User: The target is a Mop domain-containing protein: MTPENLFRVDLPAGDGVKTVRVGSIALVVMTDRTGPAVVAVPPTDIFVSREPLPSSARNVFKGRVTGMAIEHRGAGVHVRADMGGVELVAAVTAEAAQDLALNPGGAVVFSFKATAVQVF

The starting binder is this nanobody: QVQLVESGGGLVQPGGSLRLSCAASGFTFGNYRMGWYRQAPGKQRELVARFASPTNIKYADSVKGRFTISGDNAKNTVYLQMNSLKPEDTAVYYCNAKSVITSPGRPRPDYWGQGTQVTVSS

Predicted complex (target, then binder):
């Protein structure tokens, strides 16, 4: 299995909620760490929807589906989407993928909390 | 809170038509799969039609070609147009909304209306 949604970043000074650049997008991260780090967003912590959610998630990205692959262990689907030049991967069930009508080129929204971003 | 209210049921002769409406409040349709189900006396509730997106619409075989599901996002309302009605279509018809928002390991919540009676009889 290949790790997904890993990015090398330079975390700004300060404690708590921070914004960090990943290519053309900004991730909101909850951390007290400063300096060079790797951040990761587990695909299972990403909410996938057609329209932005009325929620507390600080990371909300609109993008287009670039690919889908069946996850051999979870009976789910990994959905890849381009979020302004940065690719993110979310994990969904097969039924949800059909209901969302996910196809390459289709519009999609990925959402996740600042606390879902892991820092290494 | 989400509420679904069905209307448009009634008594109709075989071959007639009815249009059911389901008005939704407390959410927007964009993140929901909408559907119609029916339950005849002594039988289990069965799918009639569901609308996940304009390209993902499903009908029960028994109603294909006769029933059409559609929606009006401005009115937050989904419809079931029922043509060429048969006595076998007699049932309580229920509107259903199921979230398409996904979070692995959690159920996708759904909501049901109270139902509207359709009776097809001479």

Reply: All structures and binding effects here are computed, not measured. Numbering is sequential along each chain.

User: In the binder's CDR1, Thr28 grazes target Glu51, and Arg33 salt-bridges target Glu95 and Asp99. Does the binder attach better after T28E/R33K?

Reply: No, it is predicted to attach less well, with no reliable pose. Lysine may span two carboxylates less well than arginine, or the new glutamate may repel target Glu51.

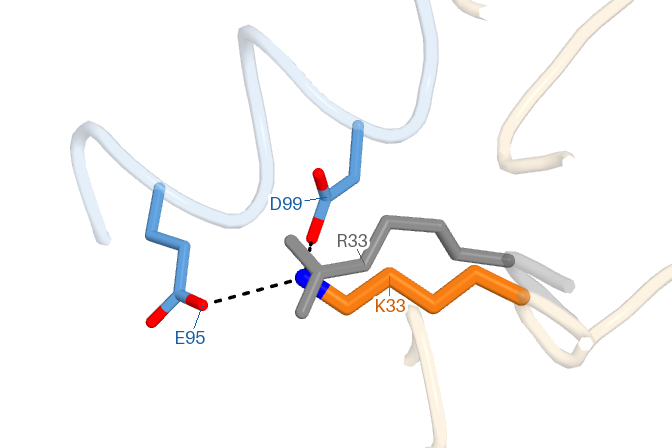
R33K near target Glu95 and Asp99, with the old side chain gray, the new orange and target residues blue. Dashes in these pictures mark polar contacts in a single prediction; the text counts only contacts that most of the models share.

User: Y32L/R33H replaces that arginine and binder Tyr32, which brushes target Arg50. Does it impair binding?

Reply: Yes, predicted binding is impaired, and the pose is uncertain. Histidine, short and mostly neutral, probably cannot keep both salt bridges.

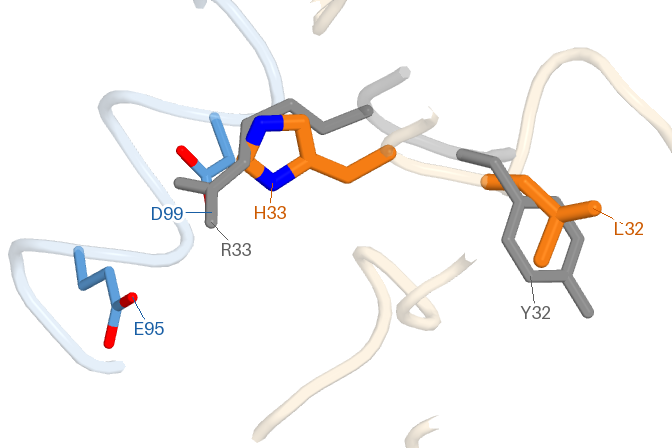
Y32L/R33H with target Glu95 and Asp99.

User: In CDR3, Val100 touches target Asp99 and Leu100, while Arg108 touches target Ala96 and salt-bridges Asp99. Tag V100I/R108K: better, worse or tie.

Reply: Worse, as modelled. No convincing pose emerges; isoleucine might crowd the site, or lysine weaken the bridge.

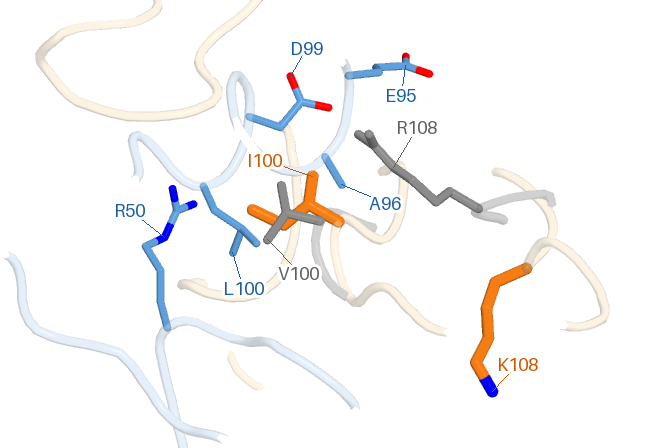
V100I/R108K with target Ala96, Asp99 and Leu100.

User: Binder Asn31 hydrogen-bonds to the target's Arg50 and Glu51 backbone, and CDR3's Pro104 rests on target Thr44. What happens to binding with N31A/P104S?

Reply: It is predicted to stay put. Ala31 only skims target Leu53, Ser104 skims target Thr93, and binder Gly30 loses its bond to target Arg50. The old contacts seem dispensable.

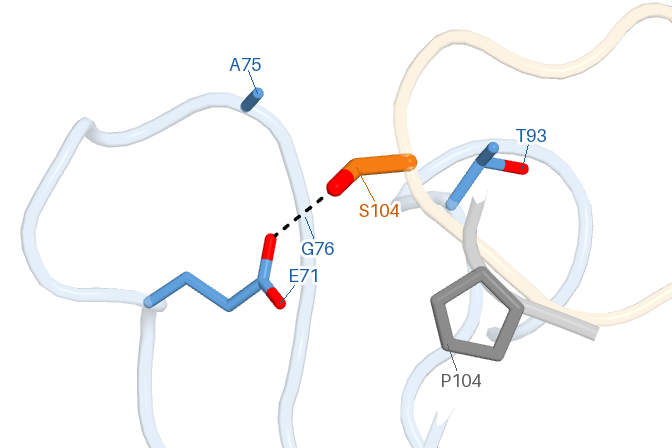
P104S near target Glu71 and Thr93, with the old binder laid onto the new pose.

User: What's the verdict on N31R/Y32F, in the CDR1 stretch touching target Arg50 and Glu51?

Reply: Unfavourable, with weaker predicted binding and no settled pose. Since a mutant with alanine at 31 holds up, arginine's bulk or the missing tyrosine hydroxyl may be responsible.

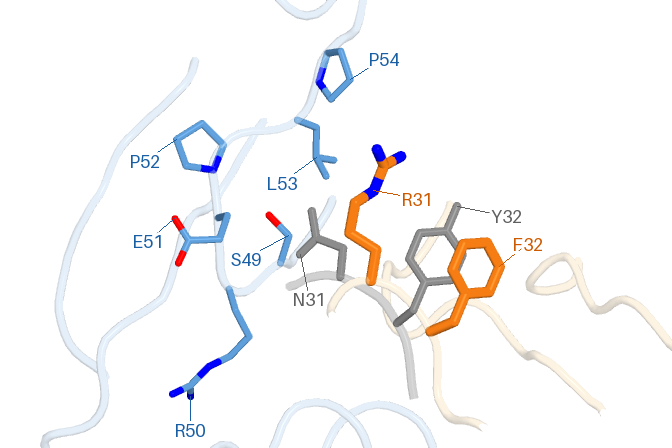
N31R/Y32F beside target Ser49 through Pro54.

User: Does the binder attach better with N31Y/Y32F at those same positions?

Reply: No, it is expected to attach less well, again without a dependable pose. Both mutants combine a large residue 31 with Phe32, so the explanations remain entangled.

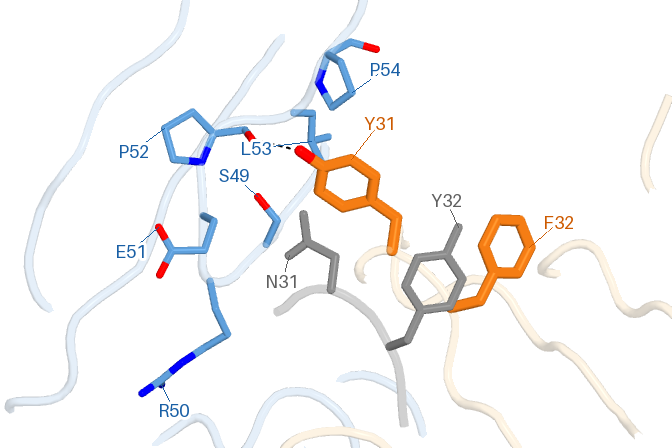
N31Y/Y32F beside target Ser49 through Pro54.

User: Binder Phe29 barely reaches target Arg50, while Arg108 pairs with target Asp99. Does F29Q/R108K impair binding?

Reply: Yes, computed binding is impaired, and placement is unclear. R108K is again a suspect, though losing phenylalanine could unsettle CDR1.

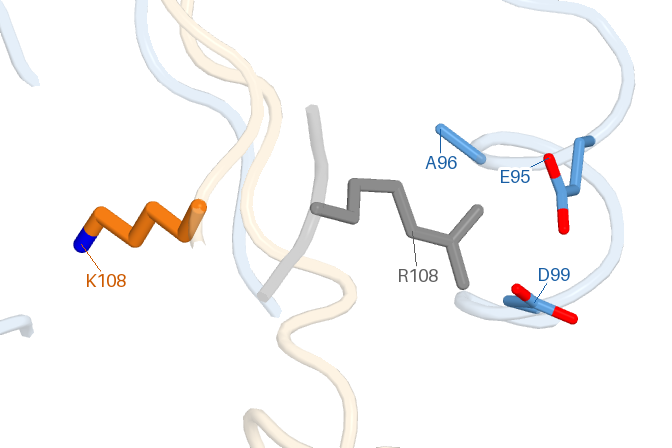
R108K with target Glu95, Ala96 and Asp99.

User: Binder Thr102 makes a backbone hydrogen bond with target Val48 and touches Val92 and Ala96. Tag T102I/R108K: better, worse or tie.

Reply: Worse by prediction, with no trustworthy pose. Every mutant carrying Lys108 loses, suggesting arginine suits this acidic patch, though that edit is never isolated.

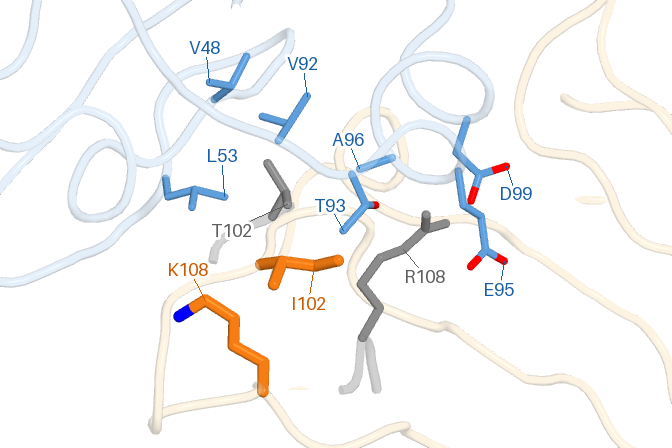
T102I/R108K with target Val48, Val92, Ala96 and Asp99.

User: Binder Ile101 lies against target Leu53, and Pro104 against target Thr44. What happens with I101F/P104R?

Reply: Predicted binding goes up, making this the template for further edits. Phe101 touches target Ser49 and Leu53. Arg104 salt-bridges target Glu71, packs against Ala91 and Val92, and bonds backbone to backbone with Ala91. Arginine offers a charge and a backbone NH that proline lacks, which plausibly helps.

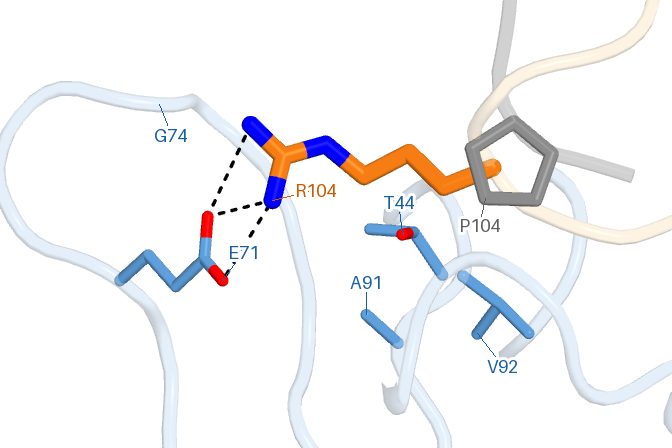
P104R with target Thr44, Glu71, Ala91 and Val92.

User: Binder Val100 now touches target Arg50, Asp99 and Leu100; Phe101 meets target Ser49 and Leu53; Thr102 meets target Val48 and Ala96. What's the verdict on V100L/F101I/T102V?

Reply: Favourable: modelled binding improves, and this becomes the template. Binder Leu100 touches target Asp99, and Ile101 target Phe47 and Leu53. Val102 keeps the backbone bond and nestles against target Val48, Val92 and Ala96. Trading hydroxyl for methyl probably suits that nonpolar patch, though the edits share credit.

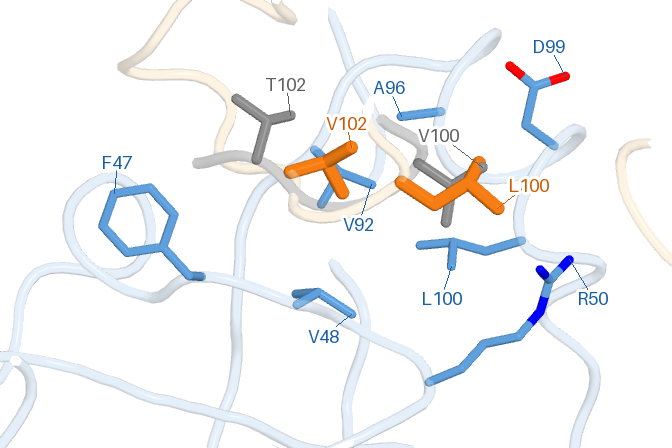
V100L/T102V with target Val48, Val92, Ala96 and Asp99.

User: Binder Asn31 bonds to target Arg50 and Glu51, CDR2's Ala52 contacts target Arg50 and Asp99, and CDR3's Gly105 grazes target Thr44. Does N31S/A52V/G105S attach better?

Reply: No, predicted binding is about as before, so the template stays. Ser31 touches target Leu53, Val52 touches target Asp99, and Ser105 hydrogen-bonds to target Thr44 and Asp45. Bonds lost from binder Gly30 and Ser103 may offset the gains.

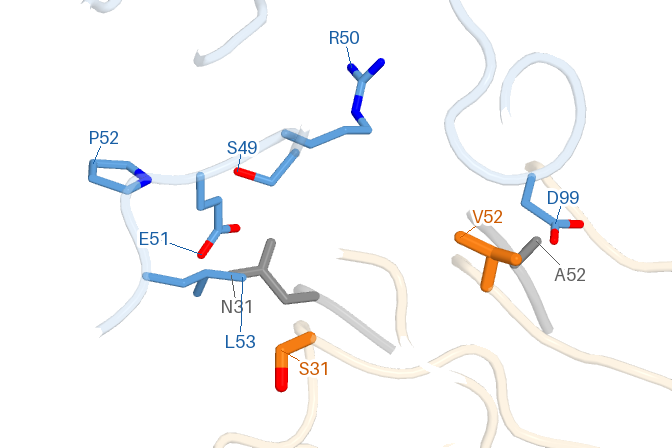
N31S/A52V with target Arg50, Leu53 and Asp99.

User: Binder Ser53 skims target Arg50 and Ala101, and binder Leu100 rests on target Asp99. Does S53L/L100Y impair binding?

Reply: Yes, predicted binding is severely impaired, with no credible pose. Both side chains grow, so crowding near target Arg50 is plausible.

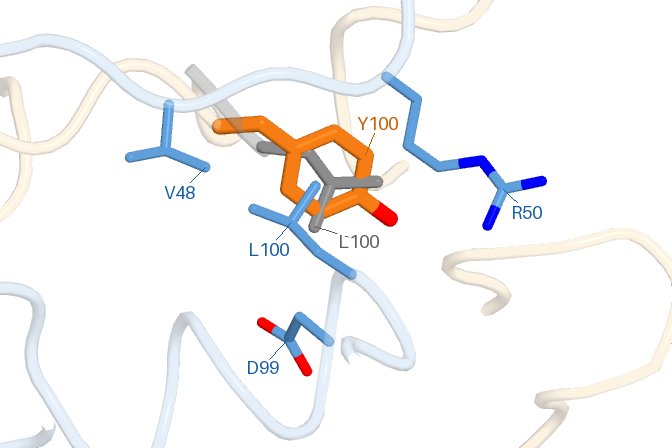
L100Y with target Val48, Arg50, Asp99 and Leu100.

User: T28L/L100A shrinks that same leucine and replaces binder Thr28, beside target Glu51. Better, worse or tie?

Reply: Worse, as computed. Leu28 only brushes target Glu51, Pro52 and Pro54, while Ala100 touches target Leu100 instead of Asp99. Alanine may underfill the site.

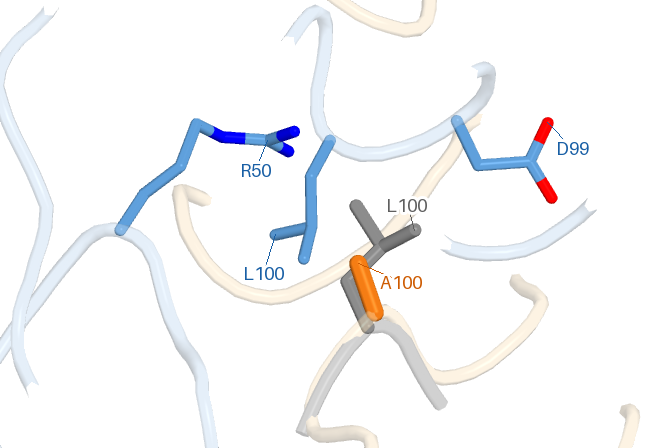
L100A with target Arg50, Asp99 and Leu100.

User: Binder Phe29 has no steady contact, Ser103 bonds to target Thr44 and touches Phe47, and Gly105 grazes target Thr44. What happens with F29I/S103A/G105S?

Reply: Binding is expected to rise, and the template takes all three edits. Ile29 stays off the target, Ala103 retains target Phe47, and Ser105 hydrogen-bonds to target Asp45 and the Thr44 backbone. Binder Lys98 gains a salt bridge to target Glu95, while binder Asn31 loses its contacts. Ser105's bonds probably help, though its earlier tie suggests context matters.

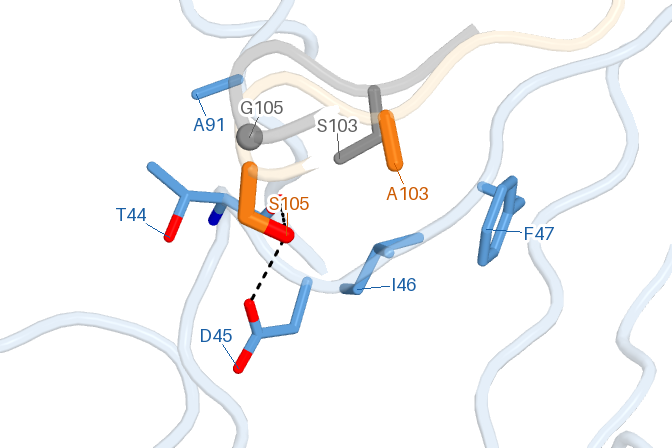
S103A/G105S with target Thr44, Asp45 and Phe47.

User: A52V/A103S/S105G reverses those two CDR3 edits and enlarges binder Ala52, against target Asp99. What's the verdict?

Reply: Unfavourable, with much weaker predicted binding. Val52 touches target Arg50 and Ser103 regains its bond, but Gly105 loses steady contact and binder Arg104 loses a backbone bond to target Thr44. Flexible glycine may loosen the loop, though the other edits could contribute.

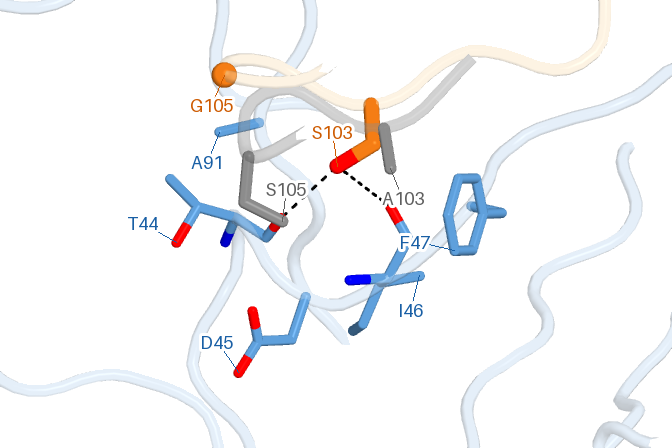
A103S/S105G with target Thr44, Asp45 and Phe47.

User: Binder Ile101 touches target Phe47, Ser49 and Leu53; binder Asp110 has no lasting contact. Does I101F/D110Q attach better?

Reply: Yes, it is predicted to, and it becomes the template. Phe101 covers target Phe47, Leu53, Ser55 and Ser111, while Gln110 stays clear. The ring may fill this surface better, although an earlier mutant improves while giving it up. Removing a negative charge could also help.

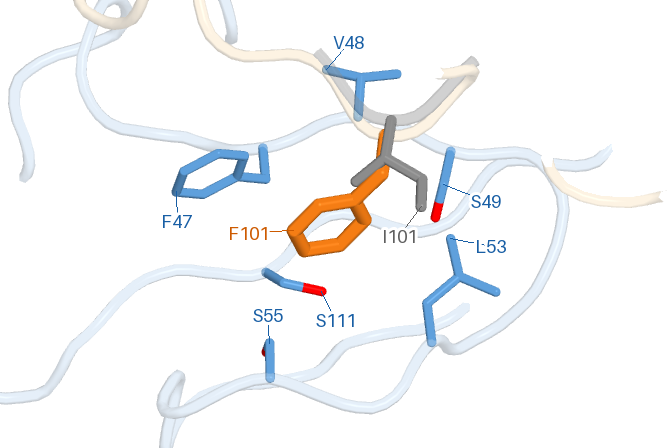
I101F with target Phe47, Leu53, Ser55 and Ser111.

User: The binder's own Arg50, in CDR2, makes no steady contact; its Arg106 lies on target Phe47, near positively charged Lys113. Does R50G/R106I impair binding?

Reply: No, modelled binding is left intact, and the template stays. Ile106 keeps target Phe47 without the charge clash, but binder Arg33 loses its bridge to target Glu95. These effects may cancel.

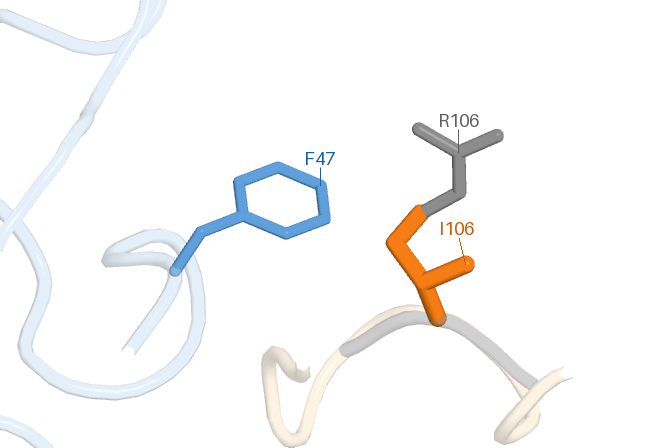
R106I with target Phe47.

User: Binder Phe101 covers the target's Phe47 patch, and Arg104 engages target Thr44, Glu71, Ala91 and Val92. Tag F101I/R104P: better, worse or tie.

Reply: Far worse, by prediction. Ile101 keeps only target Leu53. Pro104 still packs but lacks the salt bridge and backbone bonds, and binder Ser105 loses its bonds to target Thr44. Proline probably disrupts the loop's bonding, compounding the lost packing at 101.

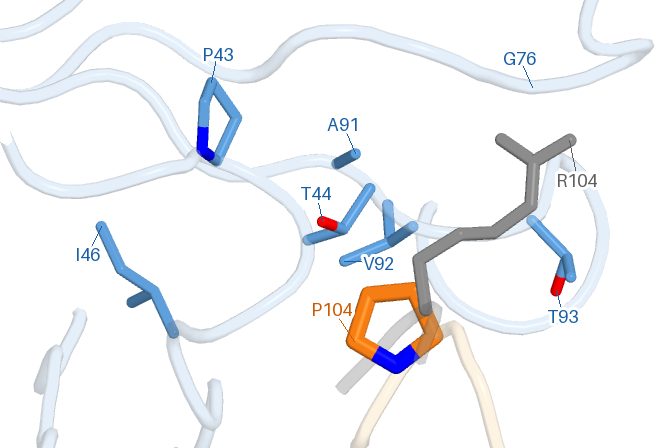
R104P with target Thr44, Ala91 and Val92.

User: Which design is best overall, and what does this target want?

Reply: The best carries F29I/V100L/I101F/T102V/S103A/P104R/G105S/D110Q and is predicted to bind far better than the start, with a confidently modelled interface: QVQLVESGGGLVQPGGSLRLSCAASGFTIGNYRMGWYRQAPGKQRELVARFASPTNIKYADSVKGRFTISGDNAKNTVYLQMNSLKPEDTAVYYCNAKSLFVARSRPRPQYWGQGTQVTVSS

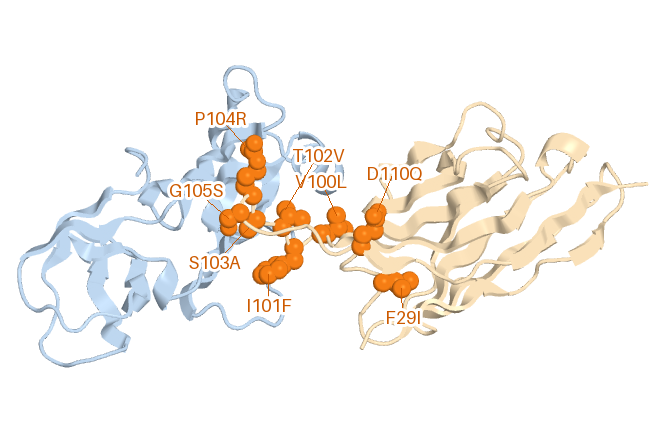
The final complex, with the target pale blue, the binder pale orange and changed side chains as orange spheres.

The predictions favour positive binder residues facing target Glu95 and Asp99: arginines at 33 and 108, supported by Lys98. CDR3 carries most of the remaining interface. It favours a medium aliphatic residue at 100, phenylalanine at 101 against target Phe47 and Leu53, valine at 102 along target Val48, and a small residue at 103. Arg104 pairs with target Glu71 and, with Ser105, hydrogen-bonds to the target's backbone.

The predictions argue against replacing binder Arg33 or Arg108, bulky residues at 31, tyrosine or alanine at 100, proline at 104 and glycine at 105. Every mutant combines edits, so these single-position preferences remain inferences.